# Side-chain swaps in a minibinder against lactoylglutathione lyase

The binder covers a patch of lactoylglutathione lyase where several strands meet their neighbouring loops, a surface of aromatic side chains bordered by acidic and basic ones. All structures and changes in binding described here are computational predictions, not experimental observations.

Target sequence: MLLRLEHANITVTDVDAAKRFLKIAFPEFKVRGSGTTENEEYTKRWEHFGTDERYLALEMLDPPGATDRKPYRDPGVNHIGFVVGDLPALRDRLMAAGYWAGDLREEGEGPARLRSYIFDDLGMEWEFVQYLTEDVEKMNVYEP

Starting binder, 77 residues: MPRLSRAEQFAKLDEARRRFPGRVVSLLRQVERLDYGDPDAASSAPSDETLEEAAAALGLADIGGLFDLLREYRAAQ

Here is the predicted structure of the unmutated complex.
């Protein structure tokens, strides 16, 4: 049994906008399941979006909740990171679709990895890393 | 590029938001992090070259002018 991060559950203002971004980044992503639930205050739409083994559990509320969290200042999630096989190609797909990819950063000896941060249309920050080595010690170095 | 009024700059940002919403969101987020003094704001920032190109497209002389415009744009939203 392998320990892995199977999913993160996040509330977004627009599940379809989040899916659009993620589908361009990961063409293999699909809806695993979806539904609605409700109480006296709101209706929740949820979708599990990803692969058979790893996914985002996306939710949105109607009416929407508060959206005033300050990233990197207020407690909460600041970004979600993925390891990807071809970061330049992922960046190109997103830029062609109109998103703005952060600089392609080279880090570590060789370099050991490429890194880029990209915002979706909702203001969620995503991080993508491509390792250029199979050497775990080099992967784990935080200095050049 | 010719000089642009503030209204023209806002109109360009509105158009960019429709066509390239992620680009505008990225810039607004960057300004927000700088405004609350995040010491690590540069870690996900666009390059100076990218910011200079955006400033020039809006008829602004430099990145500082771009950030001032973005602060005003955010406040008007």

In the starting model, the binder's helix 2 runs past target D121, W100 and F119 to the loop from K70 to R73. Helix 3 meets target R105, Y117 and E125, while the next loop and helix 4 return to W100. Each step makes swaps in the binder and is compared with the baseline, the best design so far.

Step 1. L27Y+S43V alters a helix 2 leucine that rests on target W100 and a helix 3 serine whose backbone hydrogen-bonds to target R105. Predicted affinity is lower, and the model finds no reliable placement for the binder. A bulky ring or a helix-disfavouring valine could be responsible, but their effects cannot be separated.

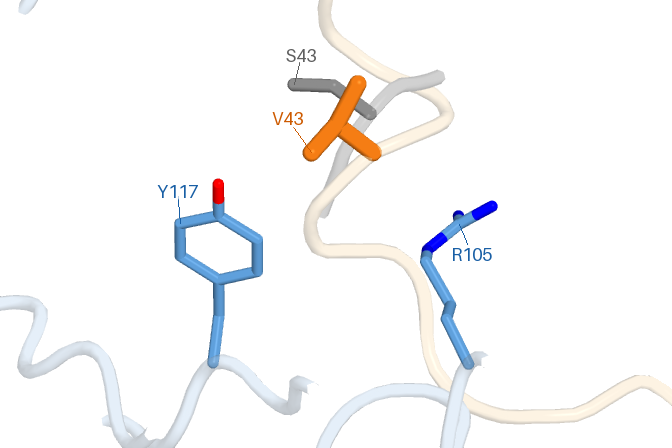
S43V beside target R105 and Y117, with the old side chain gray, the new one orange and the target's residues blue. Throughout, dashed lines are the polar contacts of just the one model drawn; only those that persist from model to model count as bonds in the text.

Step 2. L27F+Y36R replaces the same leucine along with Y36, which lies against target K70 and R73 and hydrogen-bonds to the P71 backbone. The pair is predicted to be harmful, and the binding mode becomes uncertain. Arginine may be repelled by this basic loop, although the phenylalanine is also suspect.

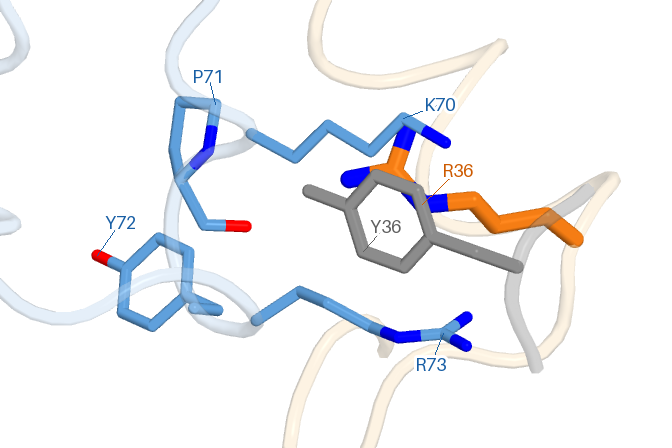
Y36R, laid onto the earlier design's pose, with target K70, P71, Y72 and R73.

Step 3. Y36R+T50S combines that swap at the basic loop with one at a helix 4 threonine touching target W100. Predicted affinity falls, again without a dependable pose. Charge repulsion remains plausible, but serine also lacks a methyl group that may help cover the tryptophan.

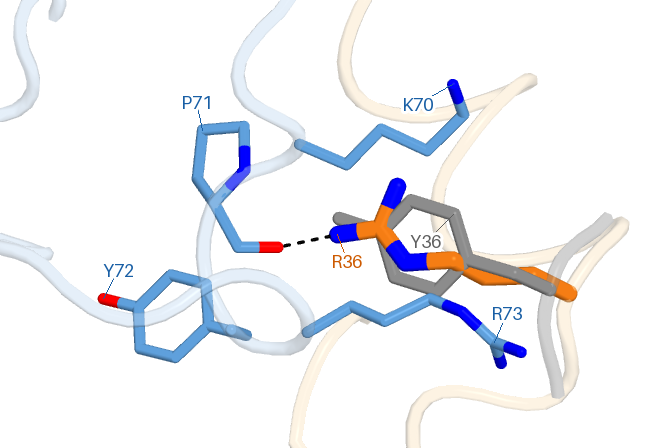
Y36R near target K70, P71, Y72 and R73.

Step 4. P21N replaces the proline that begins helix 2 and leans on target D121. The swap is predicted to be harmful and leaves the binder's position unresolved. Proline's rigid ring may hold the start of the helix in shape.

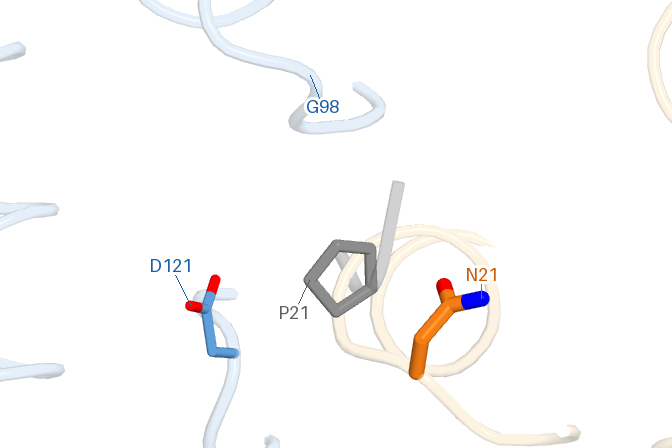
P21N with target G98 and D121.

Step 5. L27F, on its own, changes the leucine against target W100. Predicted affinity is much lower, and no trustworthy complex emerges. Together with step 1, this suggests that a rigid aromatic ring fits poorly here, even with an aromatic partner.

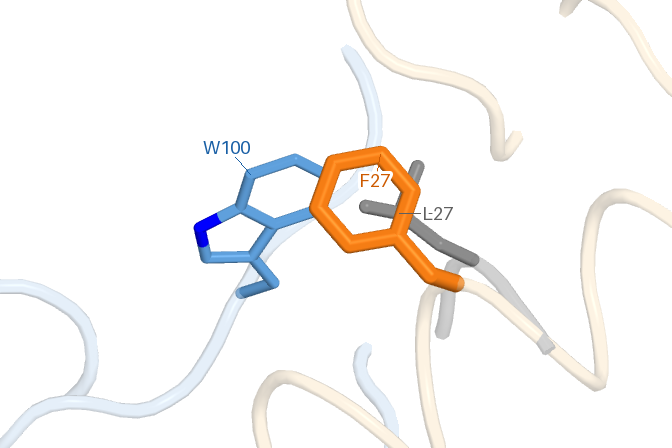
L27F next to target W100.

Step 6. S47D changes a loop serine whose backbone hydrogen-bonds to target D103. It is predicted to be harmless, with no clear benefit, so the baseline stays. The aspartate sits near the like charge of D103, while binder S44 gains contact with target F119. These effects may offset each other, or water may screen the charges.

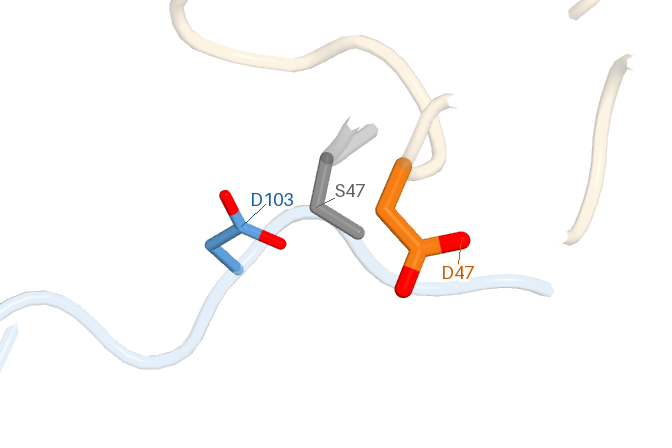
S47D beside target D103.

Step 7. V25N+S44R replaces a helix 2 valine touching target D121 and a helix 3 serine that contacts target Y117 and hydrogen-bonds to E125. Predicted affinity is about unchanged, and the pair is not kept. The binder shifts: N25 only grazes target G123, and R44 lies against Y117 and hydrogen-bonds to it. Binder R29 and E32 form salt bridges with target E125 and R73, respectively, but F20 and P21 lose their contacts. Gains and losses appear to balance.

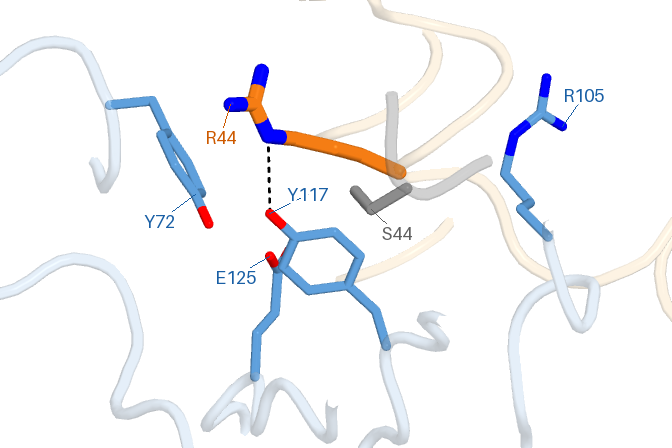
S44R among target Y72, R105, Y117 and E125.

Step 8. R23D+R29I replaces two helix 2 arginines, the first against target W100 and the second against P71 and F119. The combination is predicted to be very harmful and yields no convincing pose. A short, negative aspartate is probably a poor substitute for arginine beside a tryptophan, but neither swap is isolated.

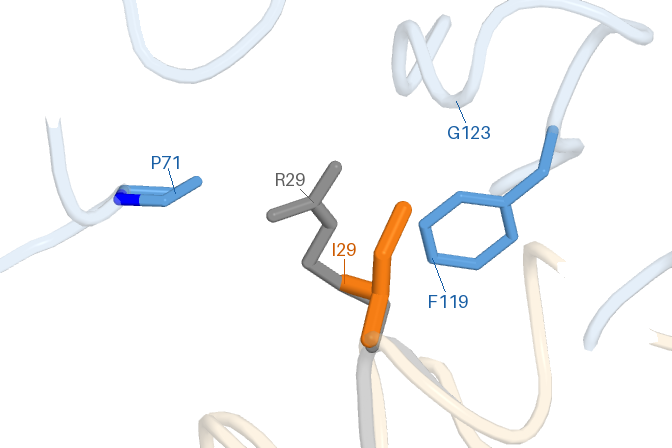
R29I with target P71, F119 and G123.

Step 9. Q30I changes a helix 2 glutamine that has no persistent contact with the target. Predicted affinity is much higher, and this design becomes the baseline. I30 just reaches target F119, binder S44 also settles against that ring, and the S43 backbone loses its bond to target R105. Such modest changes do not fully explain the gain, though a nonpolar side chain probably suits the edge of this aromatic patch.

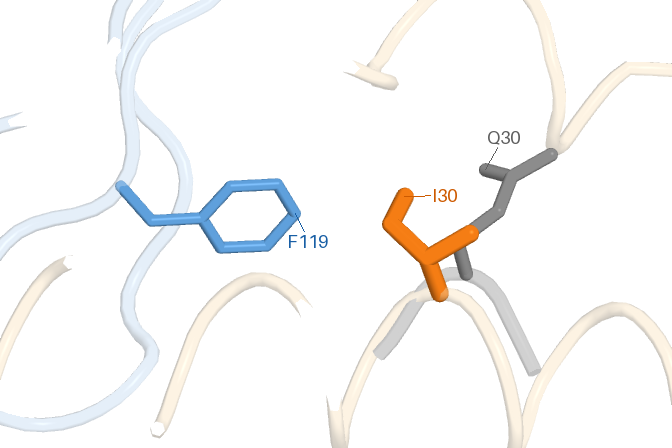
Q30I near target F119.

Step 10. A54V enlarges a helix 4 alanine that lightly touches target W100. The swap is predicted to be harmful. Valine makes fuller contact with W100, so the contacts do not account for the loss. Its branched side chain may crowd the site or strain the helix.

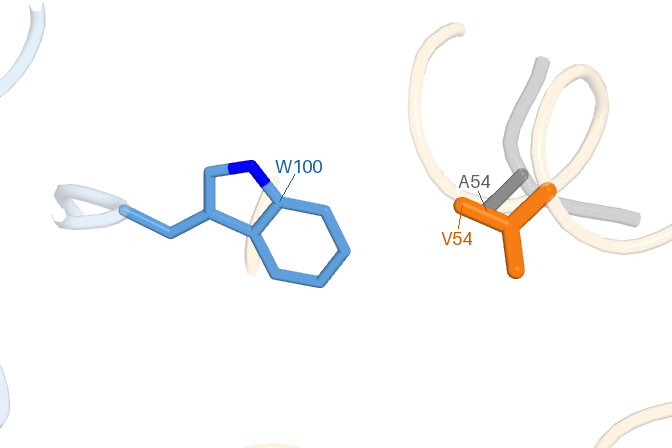
A54V beside target W100.

Step 11. I30T+S43W replaces the isoleucine at the edge of target F119 and the serine that now only brushes target R105 and Y117. Predicted affinity drops. W43 lies against both R105 and Y117, but T30 has no lasting contact and binder R23 loses its packing against target G98. Losing the nonpolar residue at 30 would fit step 9, although the tryptophan may share the blame.

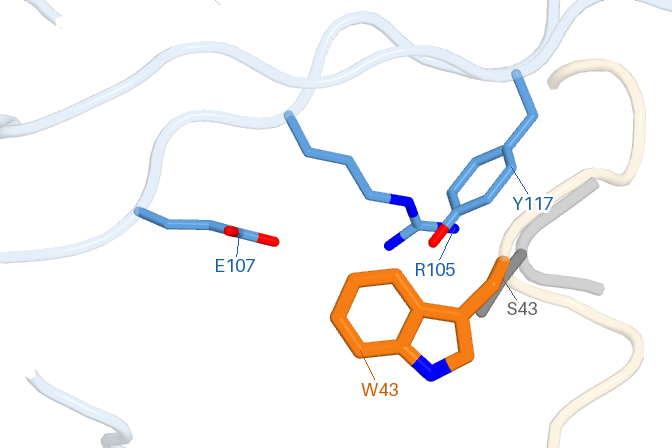
S43W with target R105, E107 and Y117.

Step 12. L27M+S43R changes the leucine on target W100 and the same serine near R105 and Y117. The pair is predicted to be helpful, and both swaps enter the baseline. M27 keeps the W100 contact, perhaps because a flexible chain adapts where rings cannot. R43 lies along target Y117, hydrogen-bonds to Y72 and forms a salt bridge with E125. Arginine's reach and charge seem well matched to this site, though its share of the gain is unknown.

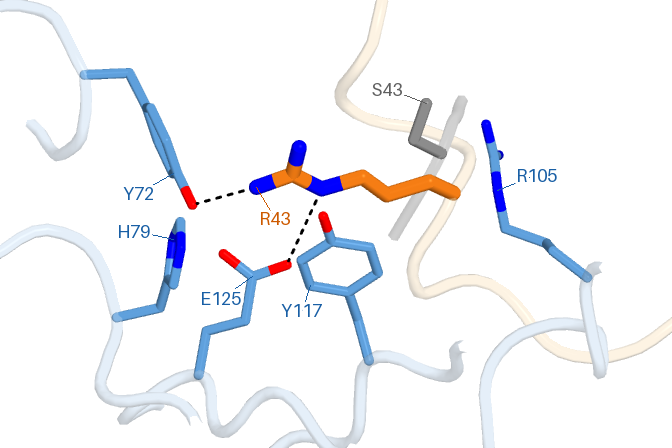
S43R among target Y72, H79, R105, Y117 and E125.

Step 13. P21D+G22A alters the start of helix 2, where the proline touches target D121 and the glycine backbone hydrogen-bonds to it. Predicted affinity is far lower, with no settled binding mode. The new aspartate may repel D121, the proline's rigidity is lost as in step 4, and alanine may crowd a close backbone approach. Any of these could contribute.

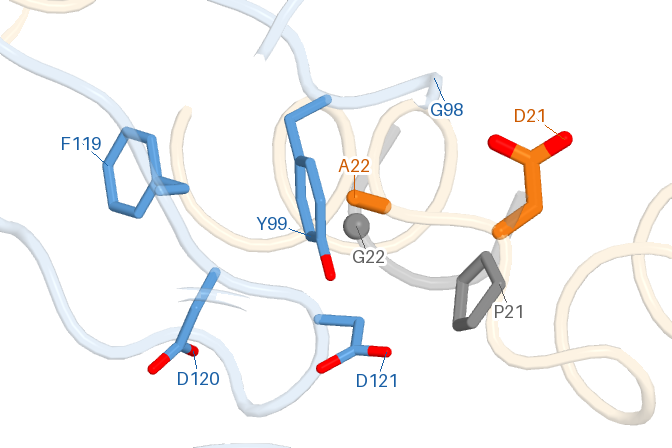
P21D+G22A with target G98, Y99, F119, D120 and D121.

Step 14. R23L replaces an arginine that, in this baseline, contacts target G98 and W100 and hydrogen-bonds to the G98 backbone. The swap is predicted to be strongly harmful. Leucine still touches W100, but the G98 bond disappears, as does the bond from binder G22 to target D121. New packing by binder V25, S26 and D38 does not compensate. Arginine probably anchors this end of the helix by combining length with a hydrogen-bond donor, which the aspartate of step 8 also lacks.

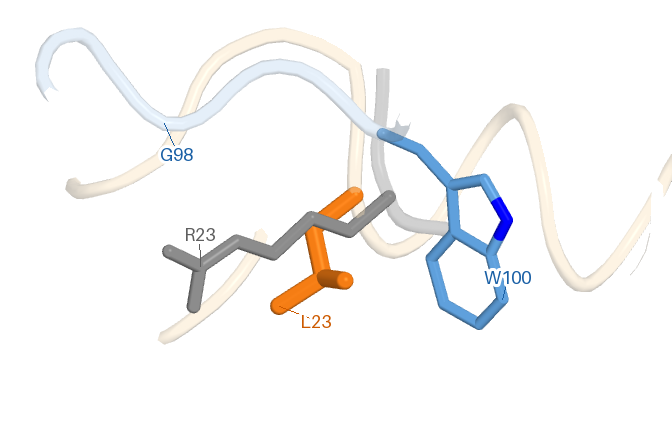
R23L beside target G98 and W100.

Step 15. Y36D replaces the tyrosine that lies against target K70 and R73 and hydrogen-bonds to P71 and R73. Predicted affinity rises, and the swap is carried forward. D36 forms a salt bridge with R73. Binder E32 also pairs with target K70, and binder R29 bonds to the target G123 backbone. The loop appears to favor negative charge, consistent with the losses in both designs carrying Y36R.

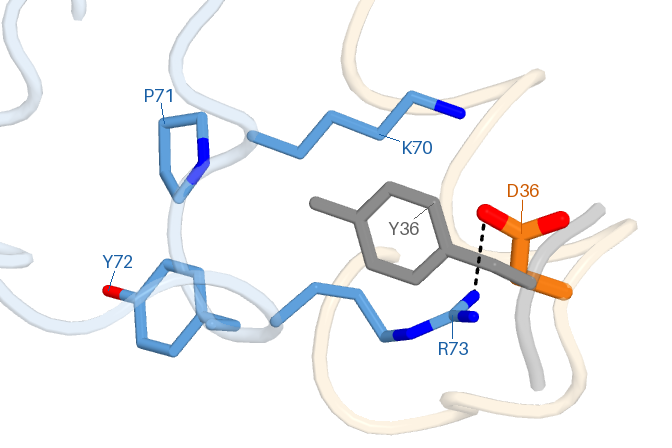
Y36D with target K70, P71, Y72 and R73.

Step 16. R29I+E32K replaces the arginine that contacts target P71 and F119 and bonds to the G123 backbone, plus the helix 2 glutamate paired with target K70. Together they are predicted to be helpful and join the baseline. I29 rests on F119 and G123, K32 has no stable partner, and binder R33 loses a salt bridge to target E125. Nonpolar packing at F119 may outweigh the lost polar contacts, but neither swap is tested alone. The result also points toward R23D as the problem in step 8, although the baseline has since changed.

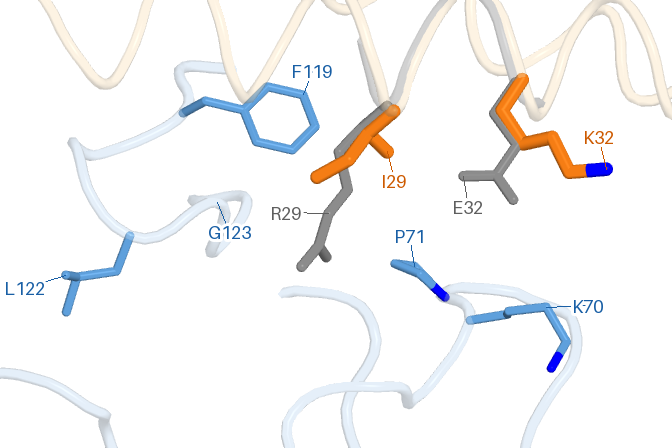
R29I+E32K with target K70, P71, F119, L122 and G123.

Step 17. G22H adds a side chain to the glycine whose backbone bonds to target D121. Predicted affinity is lower. Histidine touches target G98 and Y99 and hydrogen-bonds to their backbones and to D121, so the contacts alone do not explain the outcome. As may be true in step 13, this position could simply have little room for a side chain.

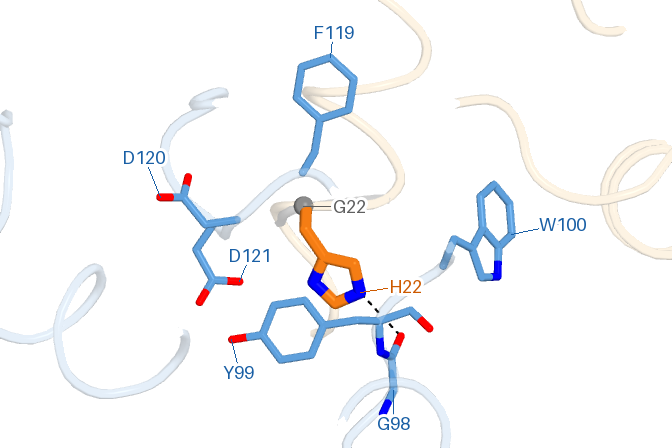
G22H among target G98, Y99, W100, F119, D120 and D121.

The best design is that of step 16, which carries L27M+R29I+Q30I+E32K+Y36D+S43R. Its interface is modelled with confidence, and its predicted affinity is far higher than that of the starting binder.

Final binder: MPRLSRAEQFAKLDEARRRFPGRVVSMLIIVKRLDDGDPDAARSAPSDETLEEAAAALGLADIGGLFDLLREYRAAQ

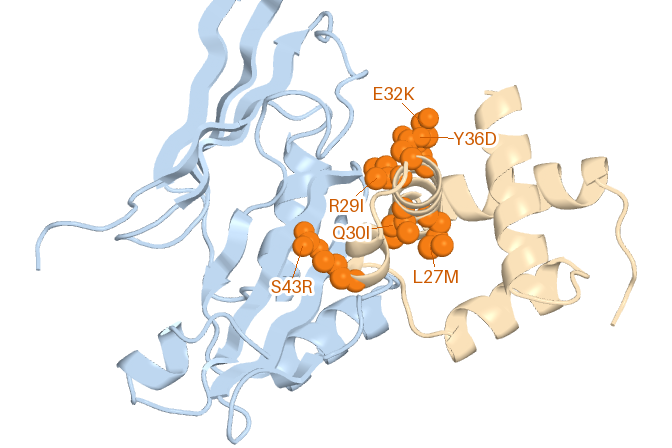
The final complex, with the target pale blue, the binder pale orange and side chains that differ from the start as orange spheres.

On this target, the predictions favor compact or flexible nonpolar side chains over the aromatic centre. Binder I29 and I30 join S26 and S44 on target F119, with isoleucine at 30 giving the largest gain. Binder M27, P46, T50, L51 and A54 surround target W100, where more bulk is disfavored: avoid aromatic rings at 27 and valine at 54.

At the edges, the predictions favor matched charges and hydrogen bonds: aspartate at binder 36 for target R73, arginine at 43 for target E125, Y72, H79 and Y117, and arginine at 23 for the target G98 backbone and W100. They also favor keeping binder P21 and G22 beside target D121, and probably avoiding positive charge at 36. Extra contacts alone, as with A54V and G22H, do not ensure higher predicted affinity.